One aspartate stands out on the small subunit of exodeoxyribonuclease 7 from Bacteroidota, the target here. It sits at one end of a mostly helical binding site, where the starting antibody Fv surrounds it with light-chain side chains.

Target sequence: MAKKENLSYQAAMTELESIMKLLEAGQLDVDDMVKQVQRASELISFCQQKLSKTEEAIAAIFKEDNEA

Starting Fv: VH: QVQLVQSGAEVKKPGASVKVSCKASGYDFDKHFMSWVRQAPGQGIEWMGWIVAKIGLTNYAQKVQGRVTMTTDRSTSTAYMDLRSLRSDDTAVYYCARLEIINLEGGGVYLTIDVWGQGTTVTVSS VL: DVVMTQSPLSLPVTLGQPASISCRSSQSLLSSRGNTYLNWFQQRPGQSPRRLIYKVSTRSSGVPDRFSGSGSGTDFTLKISRVEAEDVGFYYCMQMKTPPITFGGGTKVEIK

Computed backbone of the complex, before any changes:
């Protein structure tokens, strides 16, 4: 299993999916709901940073090849 | 400072749809929820649902479940509420209202409605 | 759903006199983390609501000291120590401990 101290994109996505299921499944007390939303926001920001760097690199590669 | 500015009044026939916009300014749109409520003429306030701006998660009131869609455009800090299959009893003033997350001493949080839009009158009549 | 019951529904008062509005909830508004999710809103004629009080007794910025909130559990009160002409309008309590968010039926404050 991936260690939490080196949060990977995959580990972040897995935790985010678990949070989304929890938020969708039941009526959490609003305090608990807010905590889960705050954690989800952190994970999304992390994933977006990782994804943005990858998308910029991929877009640069495809920019010249795939313009029709 | 914090402002919520809504789109203008709408007159609709039964069976139509309406989409109300709510442009937010003066705060970090991604760090808050947006709630939608309505107030029929001479009536109290009815909650319709909320959307978590950053992640798009929604929670709709049972009465409008299946007819409502709430979305955001984060690039313009704008929330939208789309109500379909309108009936005469959907006639109301519709408000967007920001859900403020307050950090408490001791590390907890408190969620509350703090700022309201000016309201959008939607009239549904034959 | 948490039902919020306000009384009175209509509250005529003389300028300068106190006003008191009751709000009762069908279940406790105390969260698992010890926060009580009761809020008060004012809606002046022709205006959108504005928040007066959150967390039972905390006044919002810019709300005069004559407004105070109290209560716990299921029984809450909004007091206006001396009613002014600008206080005319509707007052609503609101809970948001558990969705759906629900409001009291409102109390109309008017000058007699």
């Amino acid at each position: 299993m991936a260690k939490k101290e080196n949060l990977s994109y995959q580990a972040a996505m897995t935790e985010l999916e678990s949070i989304m299921k929890l938020l969708e499944a039941g009526q959490l007390d609003v305090d608990d709901m807010v905590k889960q939303v705050q954690r989800a926001s952190e994970l999304i920001s992390f994933c977006q940073q990782k994804l943005s760097k990858t998308e910029e690199a991929i877009a640069a590669i495809f920019k010249e090849d795939n313009e029709a | 400072q914090v402002q919520l500015v809504q789109s203008g009044a709408e007159v609709k026939k039964p069976g139509a749809s309406v989409k109300v916009s709510c442009k937010a300014s003066g705060y970090d749109f991604d760090k808050h929820f947006m709630s939608w409520v309505r107030q029929a003429p001479g009536q109290g306030i009815e909650w319709m649902g909320w959307i978590v701006a950053k992640i798009g998660l929604t929670n709709y009131a049972q009465k409008v479940q299946g007819r409502v869609t709430m979305t955001t455009d984060r690039s313009t800090s704008t929330a939208y509420m789309d109500l379909r299959s309108l009936r005469s009893d959907d006639t109301a003033v519709y408000y967007c209202a920001r859900l403020e997350i307050i950090n408490l001493e001791g590390g907890g949080v408190y969620l509350t409605i703090d700022v309201w839009g000016q309201g959008t009158t939607v009239t549904v009549s034959s | 759903d948490v039902v919020m019951t306000q009384s009175p529904l209509s509250l005529p008062v003389t300028l300068g006199q106190p006003a008191s509005i009751s709000c009762r909830s069908s279940q406790s508004l105390l969260s698992s983390r010890g926060n009580t999710y009761l809020n008060w809103f004012q809606q002046r004629p022709g205006q959108s609501p504005r928040r007066l009080i959150y967390k039972v007794s905390t006044r919002s910025s810019g709300v005069p000291d004559r407004f105070s909130g109290s209560g716990s559990g299921t029984d809450f009160t909004l007091k206006i120590s001396r009613v002014e002409a600008e206080d005319v309008g509707f007052y609503y309590c609101m809970q948001m401990k558990t969705p759906p968010i629900t409001f009291g039926g409102g109390t109309k404050v008017e000058i007699k």

Numbering runs sequentially along each chain, and binder residues are marked heavy or light. The aspartate is target D31, which takes hydrogen bonds from light S31, N35 and Y37 and lies between target D29 and D32 in an acidic patch. The heavy chain covers a hydrophobic face that includes target M20, L23, M33, V34, V37 and I44.

All structures and binding outcomes here are computed predictions, not measurements. Each step makes substitutions in the best design so far, called the template, and is compared with it.

## Step 1: heavy K54H + V109I

Heavy K54H + V109I produces predicted binding equivalent to the template's. In CDR-H2, heavy K54 lies against target S41 and I44 and hydrogen-bonds to target S45, while the shorter histidine keeps only the S41 contact. Neighboring heavy I55 also loses target M20. In CDR-H3, isoleucine covers target V34 as valine does. The lost contacts carry no evident cost, and the template stays.

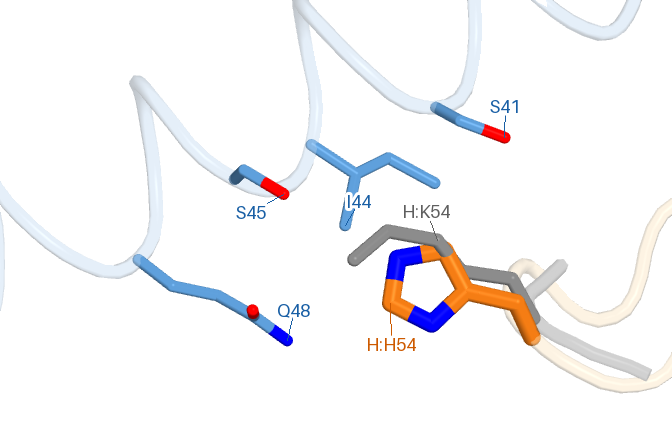
Heavy K54H near target S41, I44 and S45, with the old side chain gray, the new one orange and target residues blue. In every panel, a dashed line is a polar contact in that particular model; the text follows the consensus of the predictions, so the two can differ.

## Step 2: heavy V109M + L111R

The predicted outcome for heavy V109M + L111R is a large loss. In the template, both CDR-H3 residues rest on target V34, and heavy L111 also reaches target V30. The variant cannot be placed reliably on the target. A charged arginine among valines is a plausible cause, though the longer methionine may also fit poorly. Neither is kept.

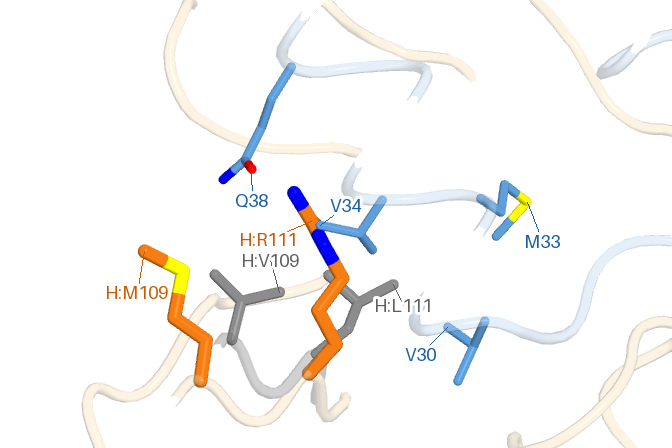
Heavy V109M + L111R near target V30, M33 and V34.

## Step 3: heavy F33L

With heavy F33L, the modelled complex seems more loosely bound. The CDR-H1 phenylalanine lies across target M33 and V37, and the leucine variant has no dependable binding position. Leucine is also hydrophobic, so this lone substitution suggests that the ring's size or flat shape matters. Phenylalanine stays.

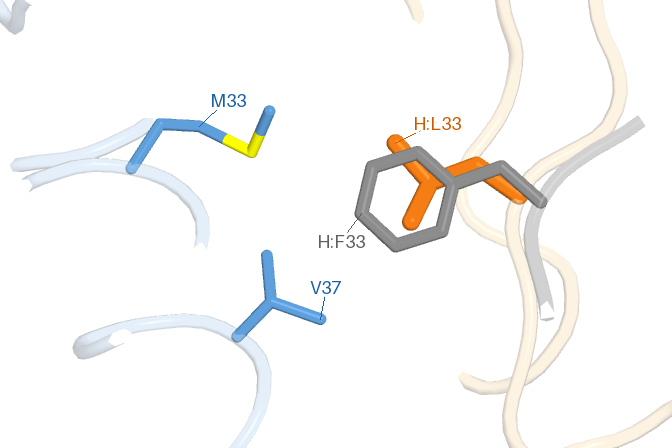
Heavy F33L beside target M33 and V37.

## Step 4: light K97V

Light K97V, compared with the template, produces tighter predicted binding. The CDR-L3 lysine makes a backbone-to-backbone hydrogen bond with target V30, whereas valine only grazes that residue. The contacts do not explain the gain, although a small nonpolar side chain may suit these surroundings better than a long charged one. This variant becomes the template.

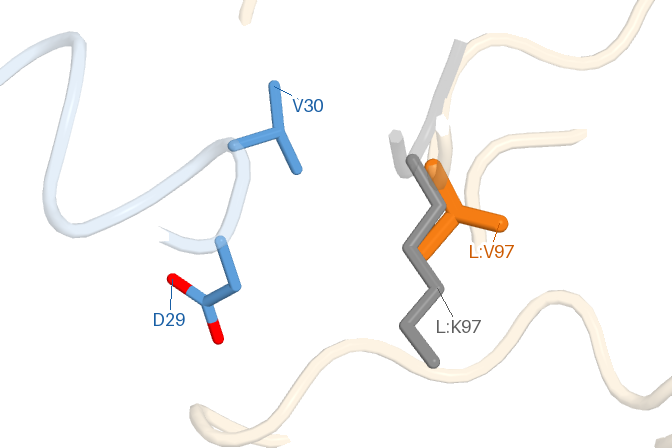
Light K97V near target D29 and V30.

## Step 5: light S32K + P99S

For light S32K + P99S, the computed binding outcome is a gain. In CDR-L1, lysine keeps the backbone hydrogen bond to target D29 and replaces the serine's side-chain bond with packing. Its positive charge plausibly suits the acidic patch, though no salt bridge appears. Light position 99, in CDR-L3, makes no lasting target contact either way.

Elsewhere, heavy N103 gains a hydrogen bond to target Q38, and heavy V109 reaches target D31. The credit cannot be divided, and both substitutions enter the template.

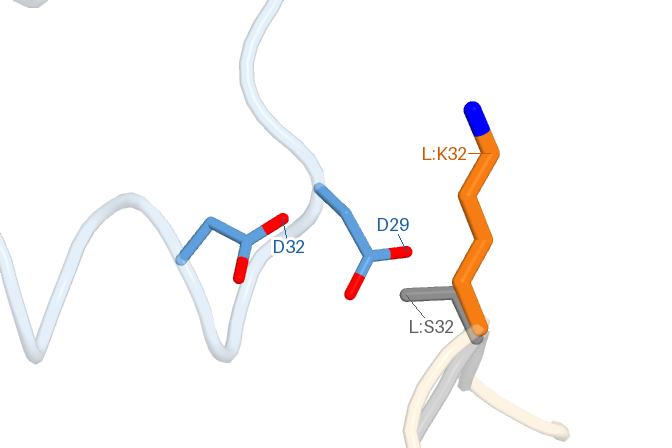
Light S32K beside target D29 and D32.

## Step 6: heavy G107N + light Y37R

With heavy G107N + light Y37R, the complex is predicted to be far more loosely bound. Heavy G107 in CDR-H3 hydrogen-bonds through its backbone to target K35. Light Y37 in CDR-L1 rests against target V30 and D31 and hydrogen-bonds to the latter. No trustworthy arrangement emerges for the variant. Asparagine may distort a turn that needs glycine, or arginine may fail to replace the ring despite its complementary charge. The template is unchanged.

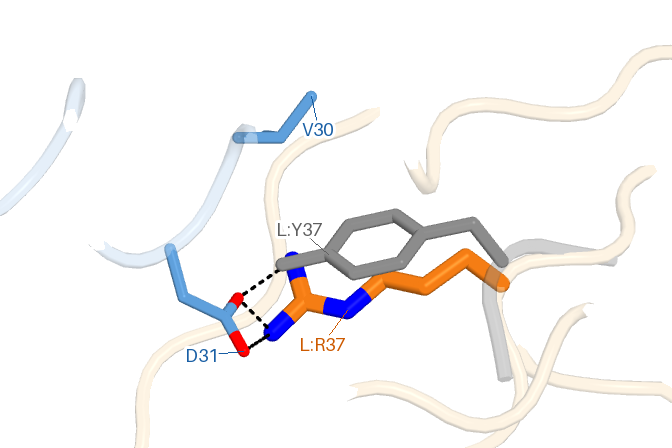
Light Y37R beside target V30 and D31.

## Step 7: heavy L57Y + light T98N

Heavy L57Y + light T98N produces tighter modelled binding than the template. In CDR-H2, leucine touches only target L23 at this stage, while tyrosine spans target L23, M33 and V37. Nearby, heavy I55 gains target V37, and heavy K54 adds hydrogen bonds to the side chain and backbone of target S41.

Light position 98, in CDR-L3, stays clear of the target. Fuller coverage of the hydrophobic face is the likely explanation, but the tyrosine is not tested alone. Both substitutions are carried forward.

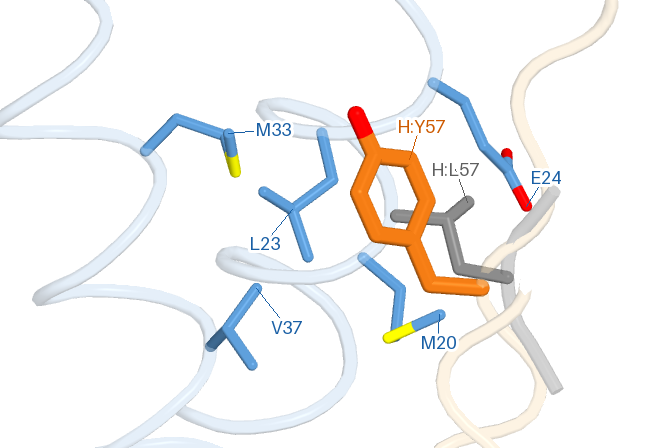
Heavy L57Y with target L23, M33, V37 and their neighbors.

## Step 8: heavy I55T + light K32R

The expected outcome for heavy I55T + light K32R is a large loss of binding. Heavy I55 nestles among target M20, V37, A40, S41 and I44, while light K32 holds target D29. The variant's placement is too uncertain to read. Arginine preserves the charge, so suspicion falls more on putting a smaller, polar threonine in a mostly hydrophobic spot. Both are dropped.

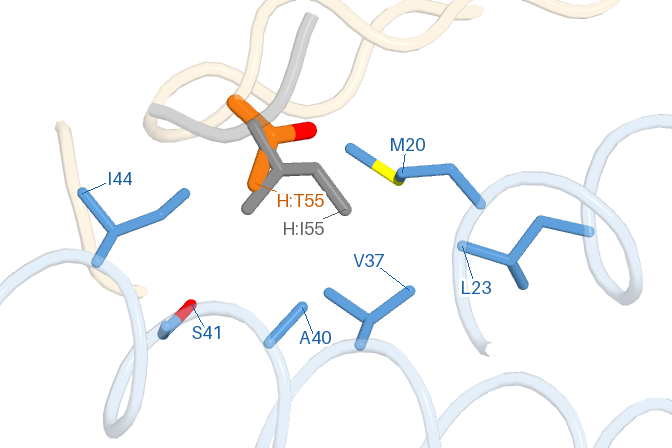
Heavy I55T among target M20, V37, A40, S41 and I44.

## Step 9: heavy E105D

With heavy E105D, the predicted complex seems about as tightly bound as the template. Neither acid makes a sustained target contact from this CDR-H3 position, so shortening the side chain probably changes little at the interface. The template keeps glutamate.

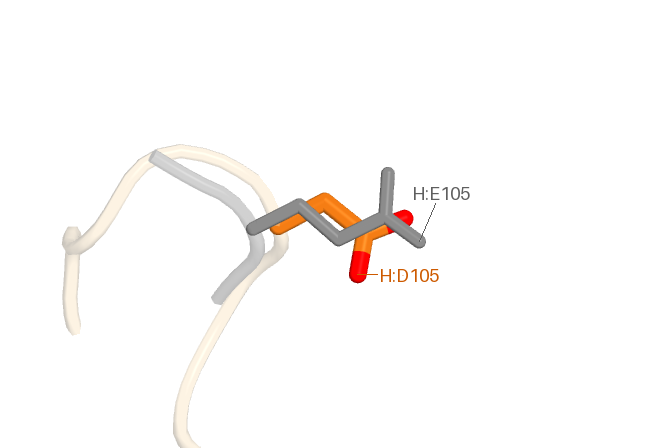
Heavy E105D, with no target residue near enough to be drawn.

## Step 10: heavy N103V + light S31Q

Heavy N103V + light S31Q produces much looser predicted binding. Each removes a hydrogen-bonding residue: heavy N103 in CDR-H3 pairs with target Q38, and light S31 in CDR-L1 with target D31. The variant finds no convincing position on the target. Valine's side chain cannot hydrogen-bond, and glutamine may be too long for the crowded space around the aspartate. Either could be responsible, and neither is retained.

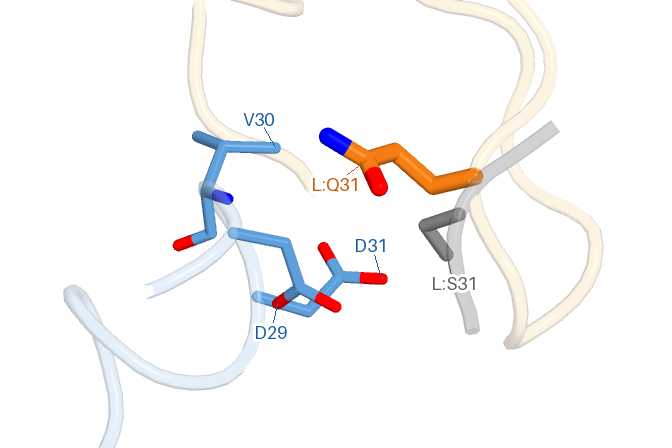
Light S31Q near target D29, V30 and D31.

## Step 11: heavy Y57F + light K32S

Against the template, the modelled outcome for heavy Y57F + light K32S is a loss. Phenylalanine keeps target L23 but loses M33 and V37, and heavy K54 gives up its bond to the target S41 backbone. Serine restores the original side-chain hydrogen bond to target D29 but removes the positive charge. The tyrosine hydroxyl may help seat the ring, the lysine may matter, or both. The template keeps the two.

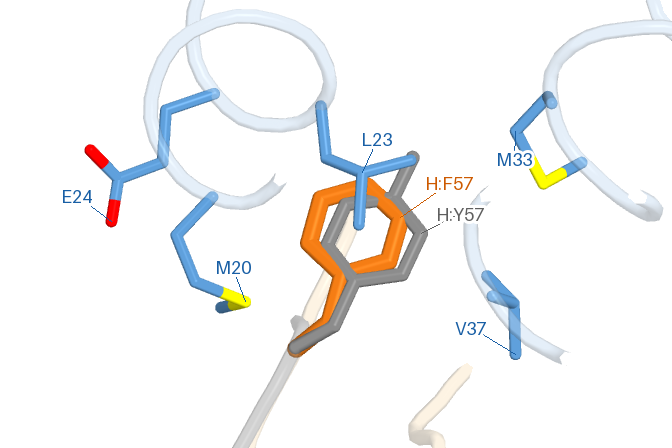
Heavy Y57F near target L23, M33 and V37.

## Step 12: heavy G56I + light Y37V

With heavy G56I + light Y37V, the computed complex seems more loosely bound. In CDR-H2, isoleucine brushes target M20, where glycine makes no steady contact. Valine loses the tyrosine's hold on target V30 and D31, and light S31 also lets go of D31. Heavy K54 loses its bond to the target S41 backbone, and heavy V109 leaves target K35.

Light K32 gains salt bridges to target D29 and D32, and heavy L111 reaches target V30, but these apparently cannot make up for the disrupted network around target D31. The template stands.

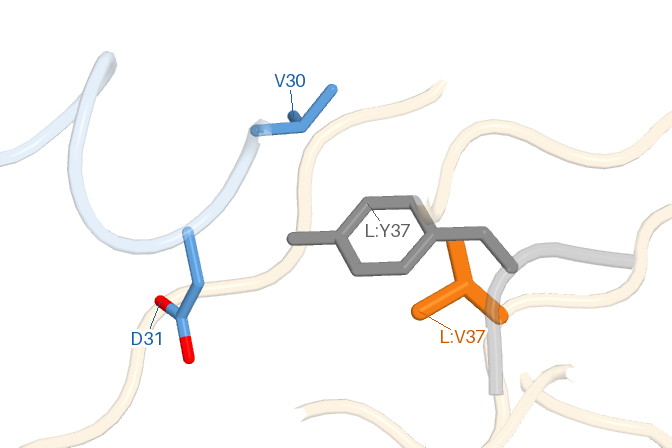
Light Y37V beside target V30 and D31.

## Step 13: heavy K54G + L111T

Heavy K54G + L111T produces looser predicted binding than the template. Glycine forfeits the lysine's hydrogen bonds to target S41 and S45 and scarcely reaches target I44. Threonine still meets target V34, but heavy I101 loses that residue and heavy Y57 loses target V37.

Histidine at heavy 54 is tolerated in step 1 without the S45 bond, so thinner packing may matter more here than the missing hydrogen bonds. Neither substitution is adopted.

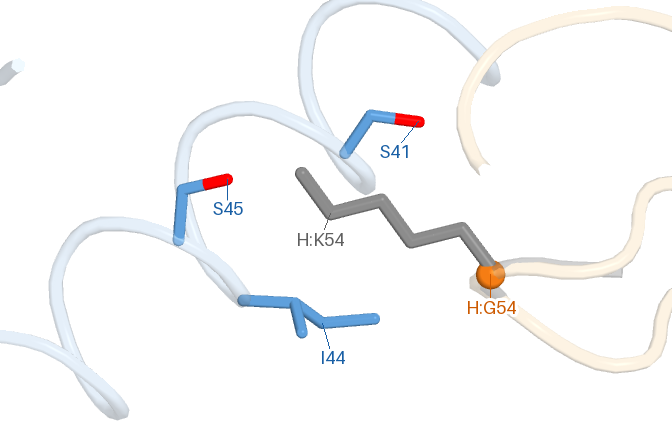
Heavy K54G near target S41, I44 and S45.

## Step 14: light R33K + Y37R

The computed binding outcome for light R33K + Y37R is a large loss. In CDR-L1, light R33 lies against target D31 and forms a salt bridge with target D32. The variant yields no reliable complex, although it adds positive charge opposite the acidic patch. Y37R also appears in step 6, which points to the missing tyrosine without clearing R33K. The template is retained.

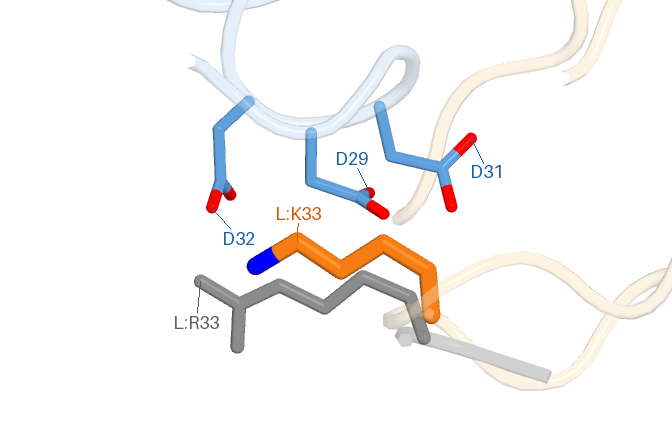
Light R33K near target D29, D31 and D32, with the variant laid onto the earlier design's pose.

## Step 15: heavy G56R

With heavy G56R, the modelled complex seems about as tightly bound. Arginine only skims target M20 from a position where glycine has no regular contact. This tolerance of bulk hints that light Y37V drives the loss in step 12, though branched isoleucine could strain the loop in ways arginine does not. Glycine stays.

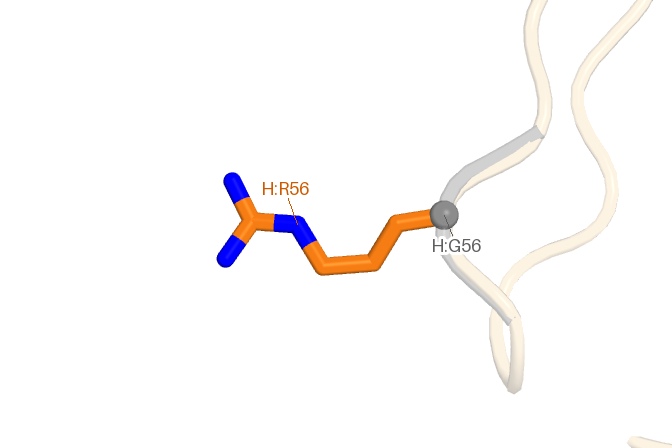
Heavy G56R, with no target residue close enough to be shown.

## Step 16: heavy G108A + light Y37D

Heavy G108A + light Y37D produces far looser predicted binding, and the variant cannot be positioned with confidence. Heavy G108 has no persistent target contact, though alanine could stiffen CDR-H3. Aspartate removes the ring from target V30 and D31 and probably brings repulsion from the acidic patch. Both are set aside.

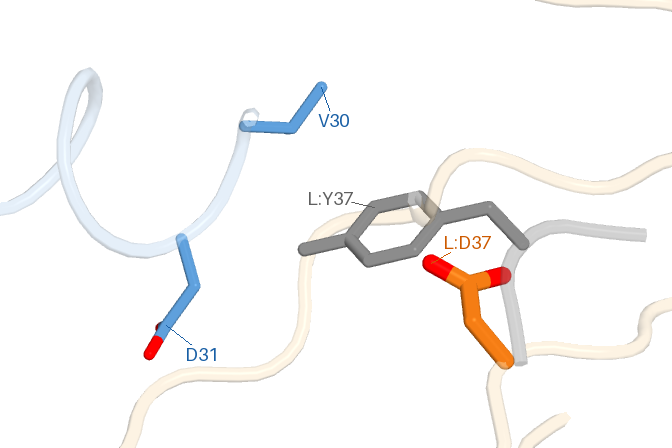
Light Y37D beside target V30 and D31.

## The resulting design

The best design is the template from step 7, carrying heavy L57Y and light S32K + K97V + T98N + P99S. It is predicted to bind far more tightly than the starting Fv, with moderate confidence in the modelled interface.

Final Fv: VH: QVQLVQSGAEVKKPGASVKVSCKASGYDFDKHFMSWVRQAPGQGIEWMGWIVAKIGYTNYAQKVQGRVTMTTDRSTSTAYMDLRSLRSDDTAVYYCARLEIINLEGGGVYLTIDVWGQGTTVTVSS VL: DVVMTQSPLSLPVTLGQPASISCRSSQSLLSKRGNTYLNWFQQRPGQSPRRLIYKVSTRSSGVPDRFSGSGSGTDFTLKISRVEAEDVGFYYCMQMVNSPITFGGGTKVEIK

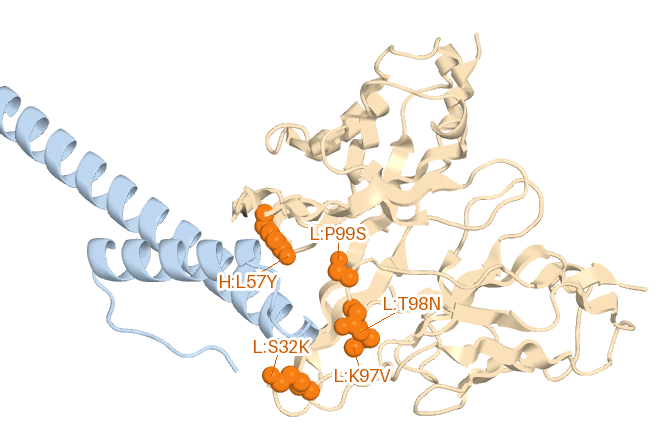
The whole final complex, with the target pale blue, the binder pale orange and side chains that differ from the start as orange spheres.

## What the target wants

At the acidic patch, the predictions favor well-fitted hydrogen-bonding groups around target D31: light S31, N35 and Y37, flanked by positive light K32 and R33 facing target D29 and D32. Charge alone seems insufficient. Every variant replacing light Y37 fares worse, though each carries a second substitution. Next to target V30, valine is preferred over lysine at light 97.

On the hydrophobic face, the predictions favor aromatic heavy F33 and Y57 over target M33 and V37, alongside heavy W50 and V52. They also favor nonpolar heavy I55 between target M20 and I44, and aliphatic heavy I101, V109 and L111 on target V34. At the polar rim, heavy K54 meets target S41 and S45, heavy N103 meets target Q38, and the heavy G107 backbone meets target K35.

The substitutions to avoid, on this computed evidence, are those that shrink the aromatic side chains, put polar or charged groups at heavy 55 or 111, or disturb the network around target D31. Heavy 56 and 105 offer some freedom, but no predicted gain from the residues tried.